Two Helices on a Polymerase Beta Domain Surface: A Worked Series of Changes

The target is a polymerase beta domain protein region protein from the Microgenomates group, and the binder is a minibinder of 70 residues.

Target sequence: MKNSKDKILAYIQTNRSAKPVDLARHLGLSRVRIHTRLKELMAQGVLTKSGQSPQVHYSIAKPAKDDSLNSVVNRIVAGYHPEKVILFGSRARGHAHPDSDIDLLIIKDTPDDYWTRVKKVITLHNSFTPLDFWVVTPTELDQAVKERRIFLTQEILGKGRVVYDKHPTV
Starting binder sequence: MDELVKKTWKIIESLAEIINEILRIMAREDVSYEEKSELYKMEETAQKMINILAKILNKIAKLKEYLRNQ

Here is the predicted structure of the unmutated complex.
Amino acid sequence: MKNSKDKILAYIQTNRSAKPVDLARHLGLSRVRIHTRLKELMAQGVLTKSGQSPQVHYSIAKPAKDDSLNSVVNRIVAGYHPEKVILFGSRARGHAHPDSDIDLLIIKDTPDDYWTRVKKVITLHNSFTPLDFWVVTPTELDQAVKERRIFLTQEILGKGRVVYDKHPTV
Amino acid sequence: MDELVKKTWKIIESLAEIINEILRIMAREDVSYEEKSELYKMEETAQKMINILAKILNKIAKLKEYLRNQ
């Protein structure tokens, strides 16, 4: 274990839970550094917080039981900051089985290459619910529409449902 | 478990690099409509494979968490 996040996780795994003061004391890290790392781990869905101040403690989050579409979308939005997210497939059409994947088109204005986009999304999706995703830039989406790419135009734009929009119409 | 995760990520990276190359080829002026149609299908297939491998990563994470709680 080489970084402070790994040390924090190892301590919590061993002790089931930890208060920030215990982490600072046992790991030799400042309270500020501990707080920063805990916020990062919370945002990534790795830890959960329990109790009320001053009795707040952190424990390893169970793998997300987010059979809720909203939880999956919120995690992607909070960590990736896309322009828009469109749900499509069986869940958008109301034909979803309990085992159905969540199918998302993630529209992100980014200069990143495809590998970087994929890595960021997979790393943020930390749940039991299977996710099928596609990541495109607004420019790539416009081009695919102009070139009448059937999957994007008919399945996603025609039958999909916008579930997040950074700039919603008033 | 760590080696399985590393190998899975390597495959995902290779598939994403294939998609990078497909996108580069499609940007060329000398690519016909029929060729673009096939390249889009190849891109979609590669992303579907990425999605399958991402589910393997997810299952590995679930198994690691289960084993820690034993």

The site on the target is built around a helix carrying Y114, W115, V118, K119 and I122. Beside it lie the strand residues D132, F133 and W134, the loop residues D101, F128, P130 and R149, and E147 on another helix. It therefore offers aromatic and greasy surface, with charged residues of both signs around it.

The binder meets this site with two helices. On helix 1, W9, I12, E13, A16, I19 and N20 face the target helix. On helix 2, K36, Y40, E43 and E44 lie near E147 and R149, Q47 and N51 reach the strands, and K55, N58 and K62 run towards the loops. The structures and the outcomes below all come from computation; none has been measured in an experiment. Each variant is compared with the incumbent, which at first is the starting design.

Problem: Does the I12->R/N58->A variant enhance binding of the binder to the target?

Solution: No, it is predicted to reduce binding, and by a large margin. In the incumbent, I12 on helix 1 packs against the target's W115 and I122, while the side chain of N58 on helix 2 hydrogen-bonds to the backbone of S127. With both changes made, the model no longer settles on a trustworthy placement, so there are no new contacts to read. A likely reason is that arginine brings a positive charge to a greasy spot. The two changes came together, so the loss can't be divided between them. The incumbent stays.

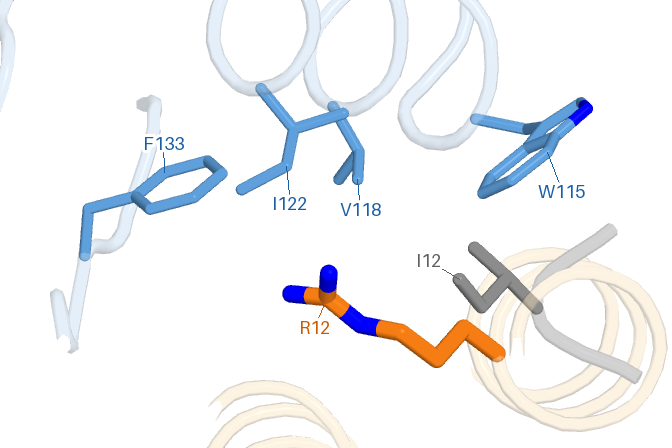
The I12->R change, with the old side chain in gray, the new one in orange and the target's W115, V118, I122 and F133 in blue. Each close-up shows one of several predicted models, with close polar atoms joined by dashes; only those that persist from model to model count as bonds in the text.

Problem: Would the E13->D/E43->K variant hurt the binder's grip on the target?

Solution: Yes, the prediction is that it would weaken binding greatly. E13, on helix 1, packs against the target's W115; E43, on helix 2, forms a salt bridge with R149. The variant has no reliable predicted pose. Lysine at 43 would put a positive charge where a negative one had been paired with R149, and that reversal probably matters. The shorter acid at 13 may contribute too, but nothing here separates the two. The incumbent is unchanged.

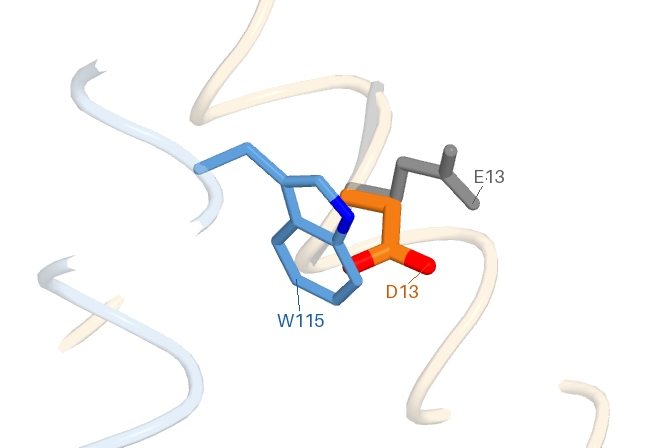
The E13->D change laid onto the earlier design's pose, with the target's W115 drawn.

Problem: Relative to the incumbent, is the N20->G/K55->S variant a tighter or a looser binder of the target?

Solution: Looser, by prediction, though the drop is not as steep as in the variants before it. On helix 1, the side chain of N20 hydrogen-bonds to the backbone of Y114 and packs on that residue; G20 has no side chain and hardly meets it. On helix 2, K55 forms salt bridges with the target's D101 and D132 and rests on P130, whereas S55 has no lasting contact. E44 gains packing on W134, which doesn't appear to compensate. The simplest inference is that polar and charged ties are lost and not replaced. Which loss costs more is unknown, and the incumbent remains.

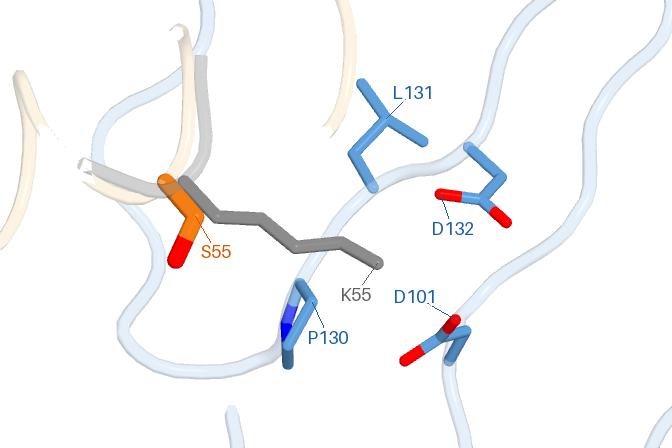
The K55->S change, with the target's D101, P130, L131 and D132 drawn.

Problem: For the E43->K/Q47->R variant, indicate the direction of any change in binding to the target.

Solution: Downward: binding is predicted to deteriorate sharply. Both residues are on helix 2. E43 pairs with R149, and Q47 is a busy residue: it hydrogen-bonds to Y114, packs on Y114 and W134, and hydrogen-bonds through its side chain to the backbone of F133. After the changes, the model can't place the binder with confidence. Two added positive charges near R149 are a plausible cause. E43->K has now appeared in two poor variants, each time with a partner, so suspicion falls on it without proof. The incumbent carries on.

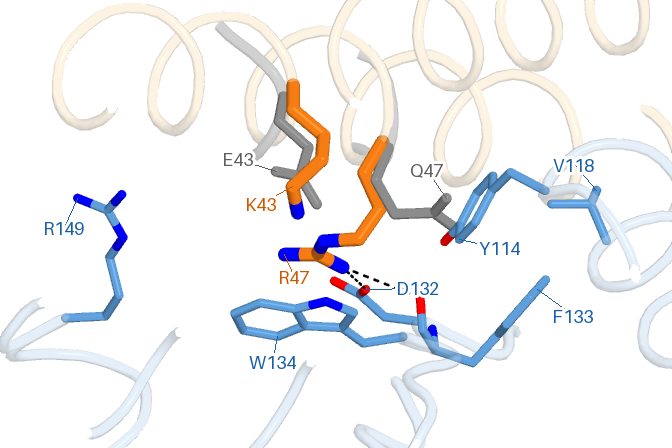
The Q47->R and E43->K changes, with the target's Y114, V118, D132, F133, W134 and R149 drawn.

Problem: Does the A16->I/K48->E variant represent an improvement in binding to the target?

Solution: No, a large regression is predicted. A16 sits on helix 1 against the target's Y114 and W115, and K48 on helix 2 only grazes W134. The predicted pose of the variant is too uncertain to interpret. Isoleucine is much bulkier than alanine, so it may not fit where A16 lies close to two aromatic rings. The charge reversal at 48 came along with it, so the blame stays shared. The incumbent is kept.

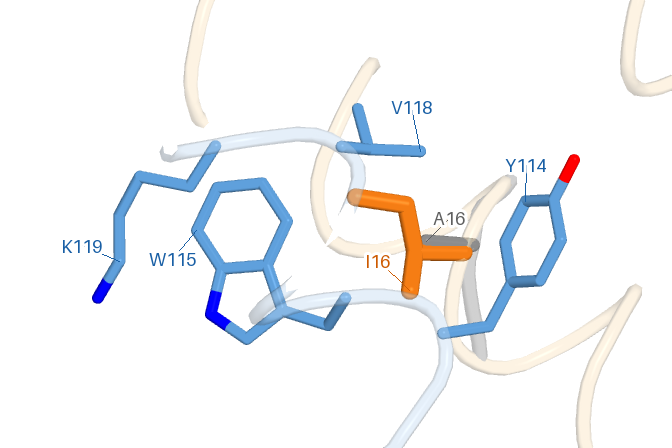
The A16->I change laid onto the earlier design's pose, with the target's Y114, W115, V118 and K119 drawn.

Problem: Is binding impaired by L23->F/N58->V?

Solution: Not at all; it is predicted to be enhanced. L23, on helix 1, had only a marginal touch on Y114, and F23 packs on it. On helix 2, N58 gives up its hydrogen bond to the backbone of S127, and V58 packs on F128 instead. Elsewhere, N20 gains packing on D113, Y40 on E147 and E44 on W134, while I12 loses its packing on W115. Added greasy contact with Y114 and F128 probably helps, but the pair was tested together, so neither change earns the credit alone. This variant becomes the incumbent, with F23 and V58 carried forward.

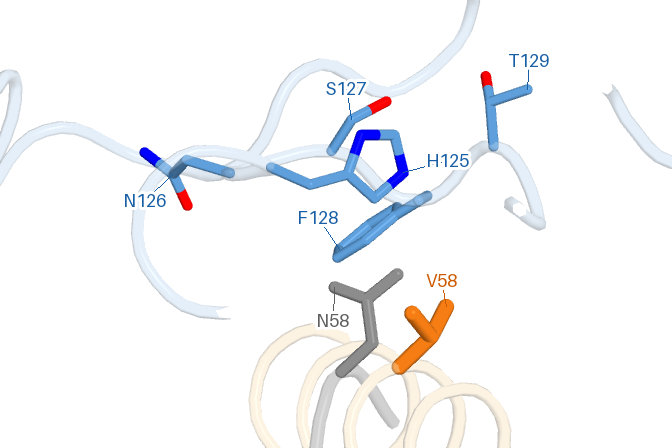
The N58->V change, with the target's H125, N126, S127, F128 and T129 drawn.

Problem: Does the Y40->E/E44->W variant enhance binding of the binder to the target?

Solution: No, it is predicted to reduce binding strongly. Both positions are on helix 2. Y40 hydrogen-bonds to E147 and packs on E147 and R149; E40 keeps only the packing on R149. E44 has a salt bridge with R149 and packs on W134, R149 and F151; W44 packs on W134, F151 and I156, without the salt bridge. W9, I12 and M26 each pick up a contact, and N20 loses one with D113. It seems that extra greasy contact doesn't make up for the lost polar ties, though the two changes can't be told apart. The incumbent holds.

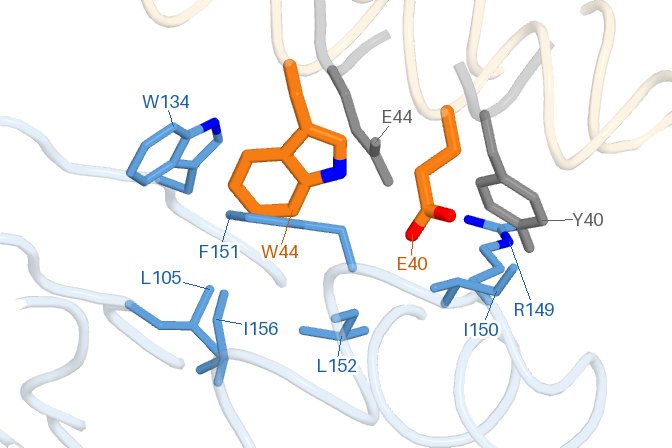
The Y40->E and E44->W changes, with the target's L105, W134, R149, I150, F151, L152 and I156 drawn.

Problem: Would the A16->L/V58->N variant hurt the binder's grip on the target?

Solution: Yes, a severe weakening is predicted. A16 packs on Y114 and W115 from helix 1, and V58 packs on F128 from helix 2. Here too the model gives no dependable pose. Asparagine at 58 is what the starting design carried, so the larger side chain at 16 is the more likely culprit, again perhaps through crowding. That is an inference, since the changes were paired. The incumbent stands.

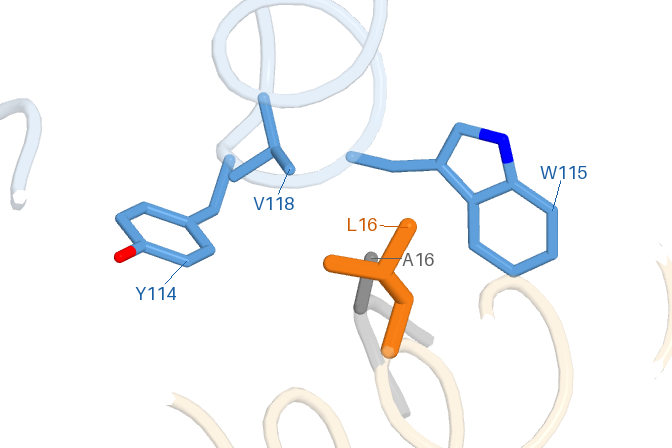
The A16->L change, with the target's Y114, W115 and V118 drawn.

Problem: Relative to the incumbent, is the F23->L/E65->D variant a tighter or a looser binder of the target?

Solution: Neither; the predicted affinity matches the incumbent's. On helix 1, L23 returns to a faint touch on Y114 and E140 in place of F23's packing on Y114. Near the end of helix 2, E65 and D65 both pack on F128 and form a salt bridge with the target's K65. D2 also gains a salt bridge with the target's R16. Keeping the acid at 65 preserves its charge pairing, which fits the flat result. The extra packing of F23 doesn't look essential, unless something else in the variant offsets its loss. The incumbent is not replaced.

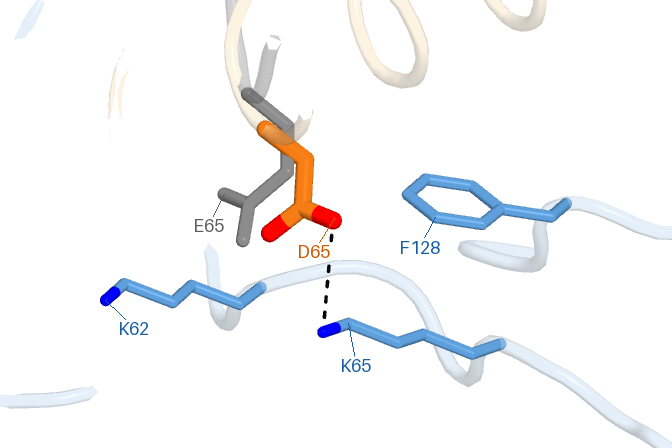
The E65->D change, with the target's K62, K65 and F128 drawn.

Problem: For the I19->T/Q47->F variant, indicate the direction of any change in binding to the target.

Solution: Downward, with a large predicted loss. I19 packs on Y114 from helix 1, and Q47 bonds and packs with Y114, W134 and the backbone of F133 from helix 2. No pose of the variant can be trusted. Phenylalanine can't form the hydrogen bonds that glutamine makes, which is a reasonable explanation, but the smaller, more polar T19 may also cost something. The incumbent remains in place.

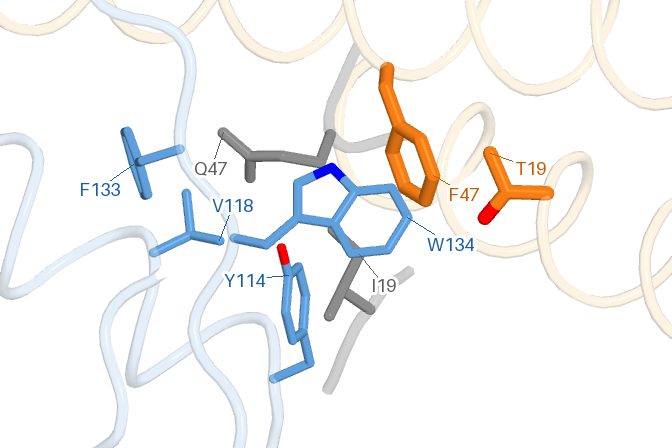
The Q47->F and I19->T changes, with the target's Y114, V118, F133 and W134 drawn.

Problem: Does the Y33->A/E44->D variant represent an improvement in binding to the target?

Solution: Yes, an improvement is predicted. Both residues are on helix 2. Y33 packs on E147, and A33 has no steady contact with the target. D44 keeps the salt bridge with R149 and the packing on W134, but loses the packing on R149 and F151. Around them, K36 gains packing on E147, Y40 on A144 and E43 on R149, while N20 loses its packing on D113. The edited positions touch the target less than before, so their own contacts don't explain the gain; the neighbors' new contacts may. Neither change can be credited alone. A33 and D44 are carried forward in the new incumbent.

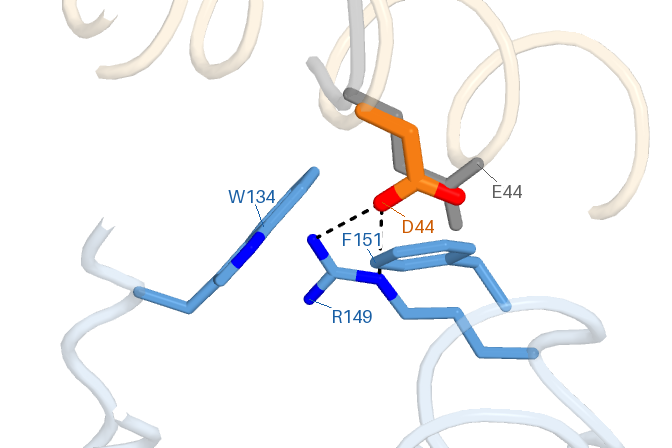
The E44->D change, with the target's W134, R149 and F151 drawn.

Problem: Is binding impaired by D2->E/M26->R?

Solution: No, it is predicted to be preserved. Both positions are on helix 1, and neither D2 nor M26 has a steady contact in the incumbent. E2 has none either, and R26 makes only slight contact with E147. K62 of the binder regains a hydrogen bond from its side chain to the backbone of F128. An arginine near an acid sounds attractive, but with no firm salt bridge formed, little change is understandable. The incumbent stays.

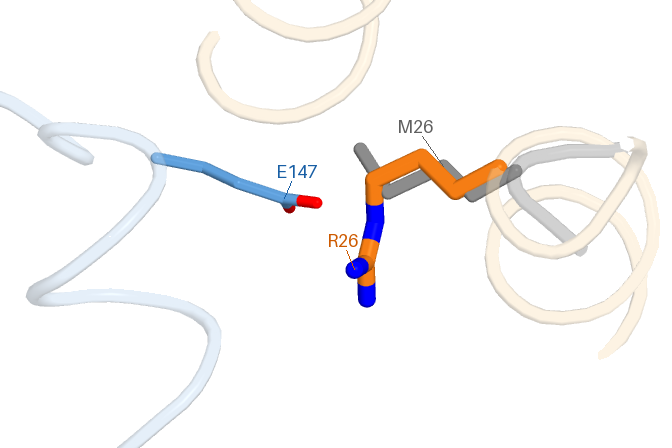
The M26->R change, with the target's E147 drawn.

Problem: Does the D2->E/S37->A variant enhance binding of the binder to the target?

Solution: No, binding is predicted to be unaltered. This time E2, at the start of helix 1, forms a salt bridge with the target's R16, whereas S37 and A37 on helix 2 both lie clear of the target. The same E2 made no such bridge in the variant before, so the contact looks unreliable, and it brings no visible benefit here. The incumbent is retained.

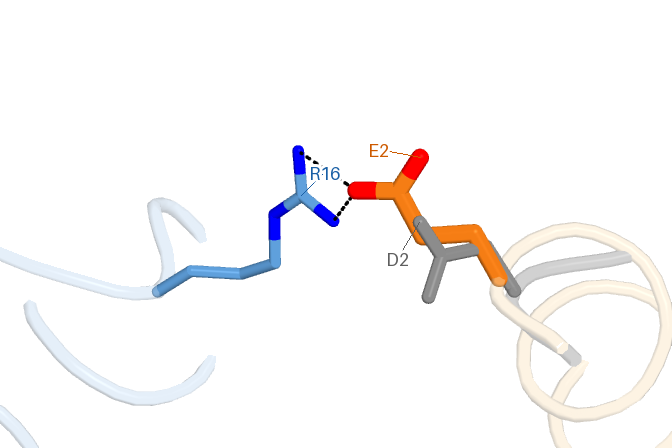
The D2->E change, with the target's R16 drawn.

Problem: Would the I11->L/R68->E variant hurt the binder's grip on the target?

Solution: No, predicted binding holds steady. Position 11 on helix 1 has no steady target contact with either side chain. R68, near the end of helix 2, sits close to the target's K62, positive near positive; E68 removes that clash of charge but makes no steady contact of its own. The repulsion was perhaps too weak to matter. The incumbent is unchanged.

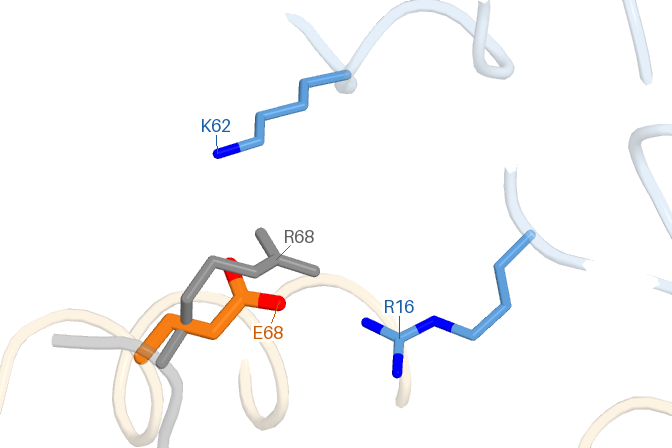
The R68->E change, with the target's R16 and K62 drawn.

Problem: Relative to the incumbent, is the W9->M/Q47->T variant a tighter or a looser binder of the target?

Solution: Looser, and by a wide predicted margin. On helix 1, W9 packs on W115, K119 and I122, while M9 keeps only W115. On helix 2, T47 keeps packing on W134 but loses the contacts with Y114 and the hydrogen bond to the backbone of F133. N20 swaps its packing on Y114 for a hydrogen bond and packing with D113, and L57 gains I122; Y40 and E43 lose packing on A144 and R149. Both new side chains are smaller and reach less of the target, which probably explains the fall without ranking the two. The incumbent survives.

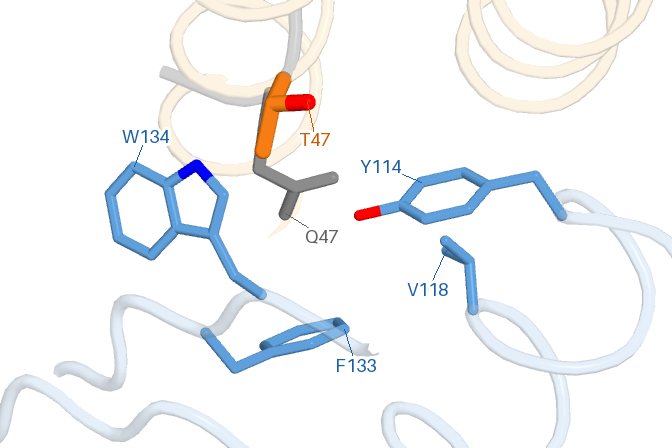
The Q47->T change, with the target's Y114, V118, F133 and W134 drawn.

Problem: For the D44->E/E65->D variant, indicate the direction of any change in binding to the target.

Solution: No directional change is predicted. On helix 2, E44 keeps the salt bridge with R149 and the packing on W134 and adds F151. D65 keeps its packing on F128 and gains a salt bridge with the target's K65. Against that, K36, Y40 and E43 lose packing on E147, A144 and R149. Both changes swap one acid for another, so the charge is the same, which suits a flat result. The incumbent is kept.

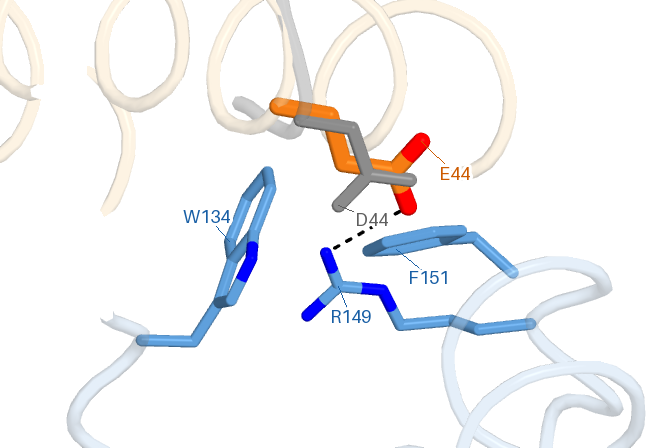
The D44->E change, with the target's W134, R149 and F151 drawn.

The incumbent at the close is the overall best: the starting design with L23->F, Y33->A, E44->D and N58->V. It is predicted to bind better than the start.

Final binder sequence: MDELVKKTWKIIESLAEIINEIFRIMAREDVSAEEKSELYKMEDTAQKMINILAKILVKIAKLKEYLRNQ

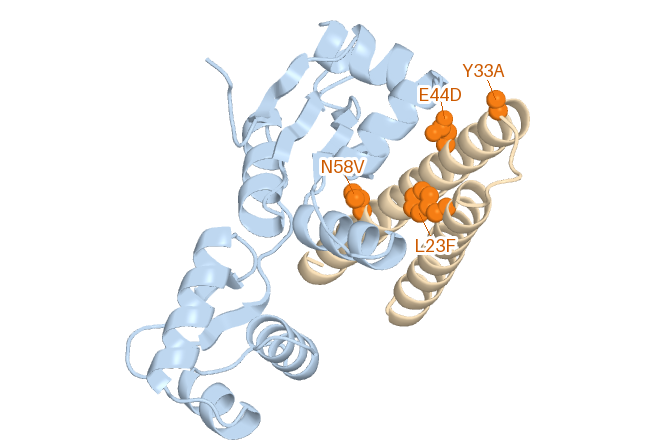
The whole final complex, with the target in pale blue, the binder in pale orange and the side chains that differ from the start as orange spheres.

What, then, does this target want from a binder? The predictions favor a helix 1 that lies close to Y114 and W115. Position 16 should stay small: isoleucine and leucine both came with large losses, though each had a partner. Positions 9, 12 and 19 appear to want greasy side chains, large and aromatic at 9, but each was tested only once and in company. N20 is worth keeping for its tie to the backbone of Y114.

On helix 2, Q47 looks like the central residue. Arginine, phenylalanine and threonine there all accompanied large losses, and none can be expected to match glutamine's mix of packing and hydrogen bonds. Near R149, the predictions favor acids at 43 and 44: lysine at 43 failed twice in pairs, and tryptophan at 44 failed beside a change at Y40, while aspartate and glutamate at 44 look interchangeable. Y40 is best left able to bond with E147, and K55 able to pair with D101 and D132. At 58, a greasy valine against F128 belongs to an improved pair, though its own share is unproven.

Positions 2, 11, 26, 37, 65 and 68 tolerated the modest changes tried, so they offer freedom more than gain. Above all, avoid bulk at 16, positive charge facing R149, and trading Q47's hydrogen bonds for size or grease alone.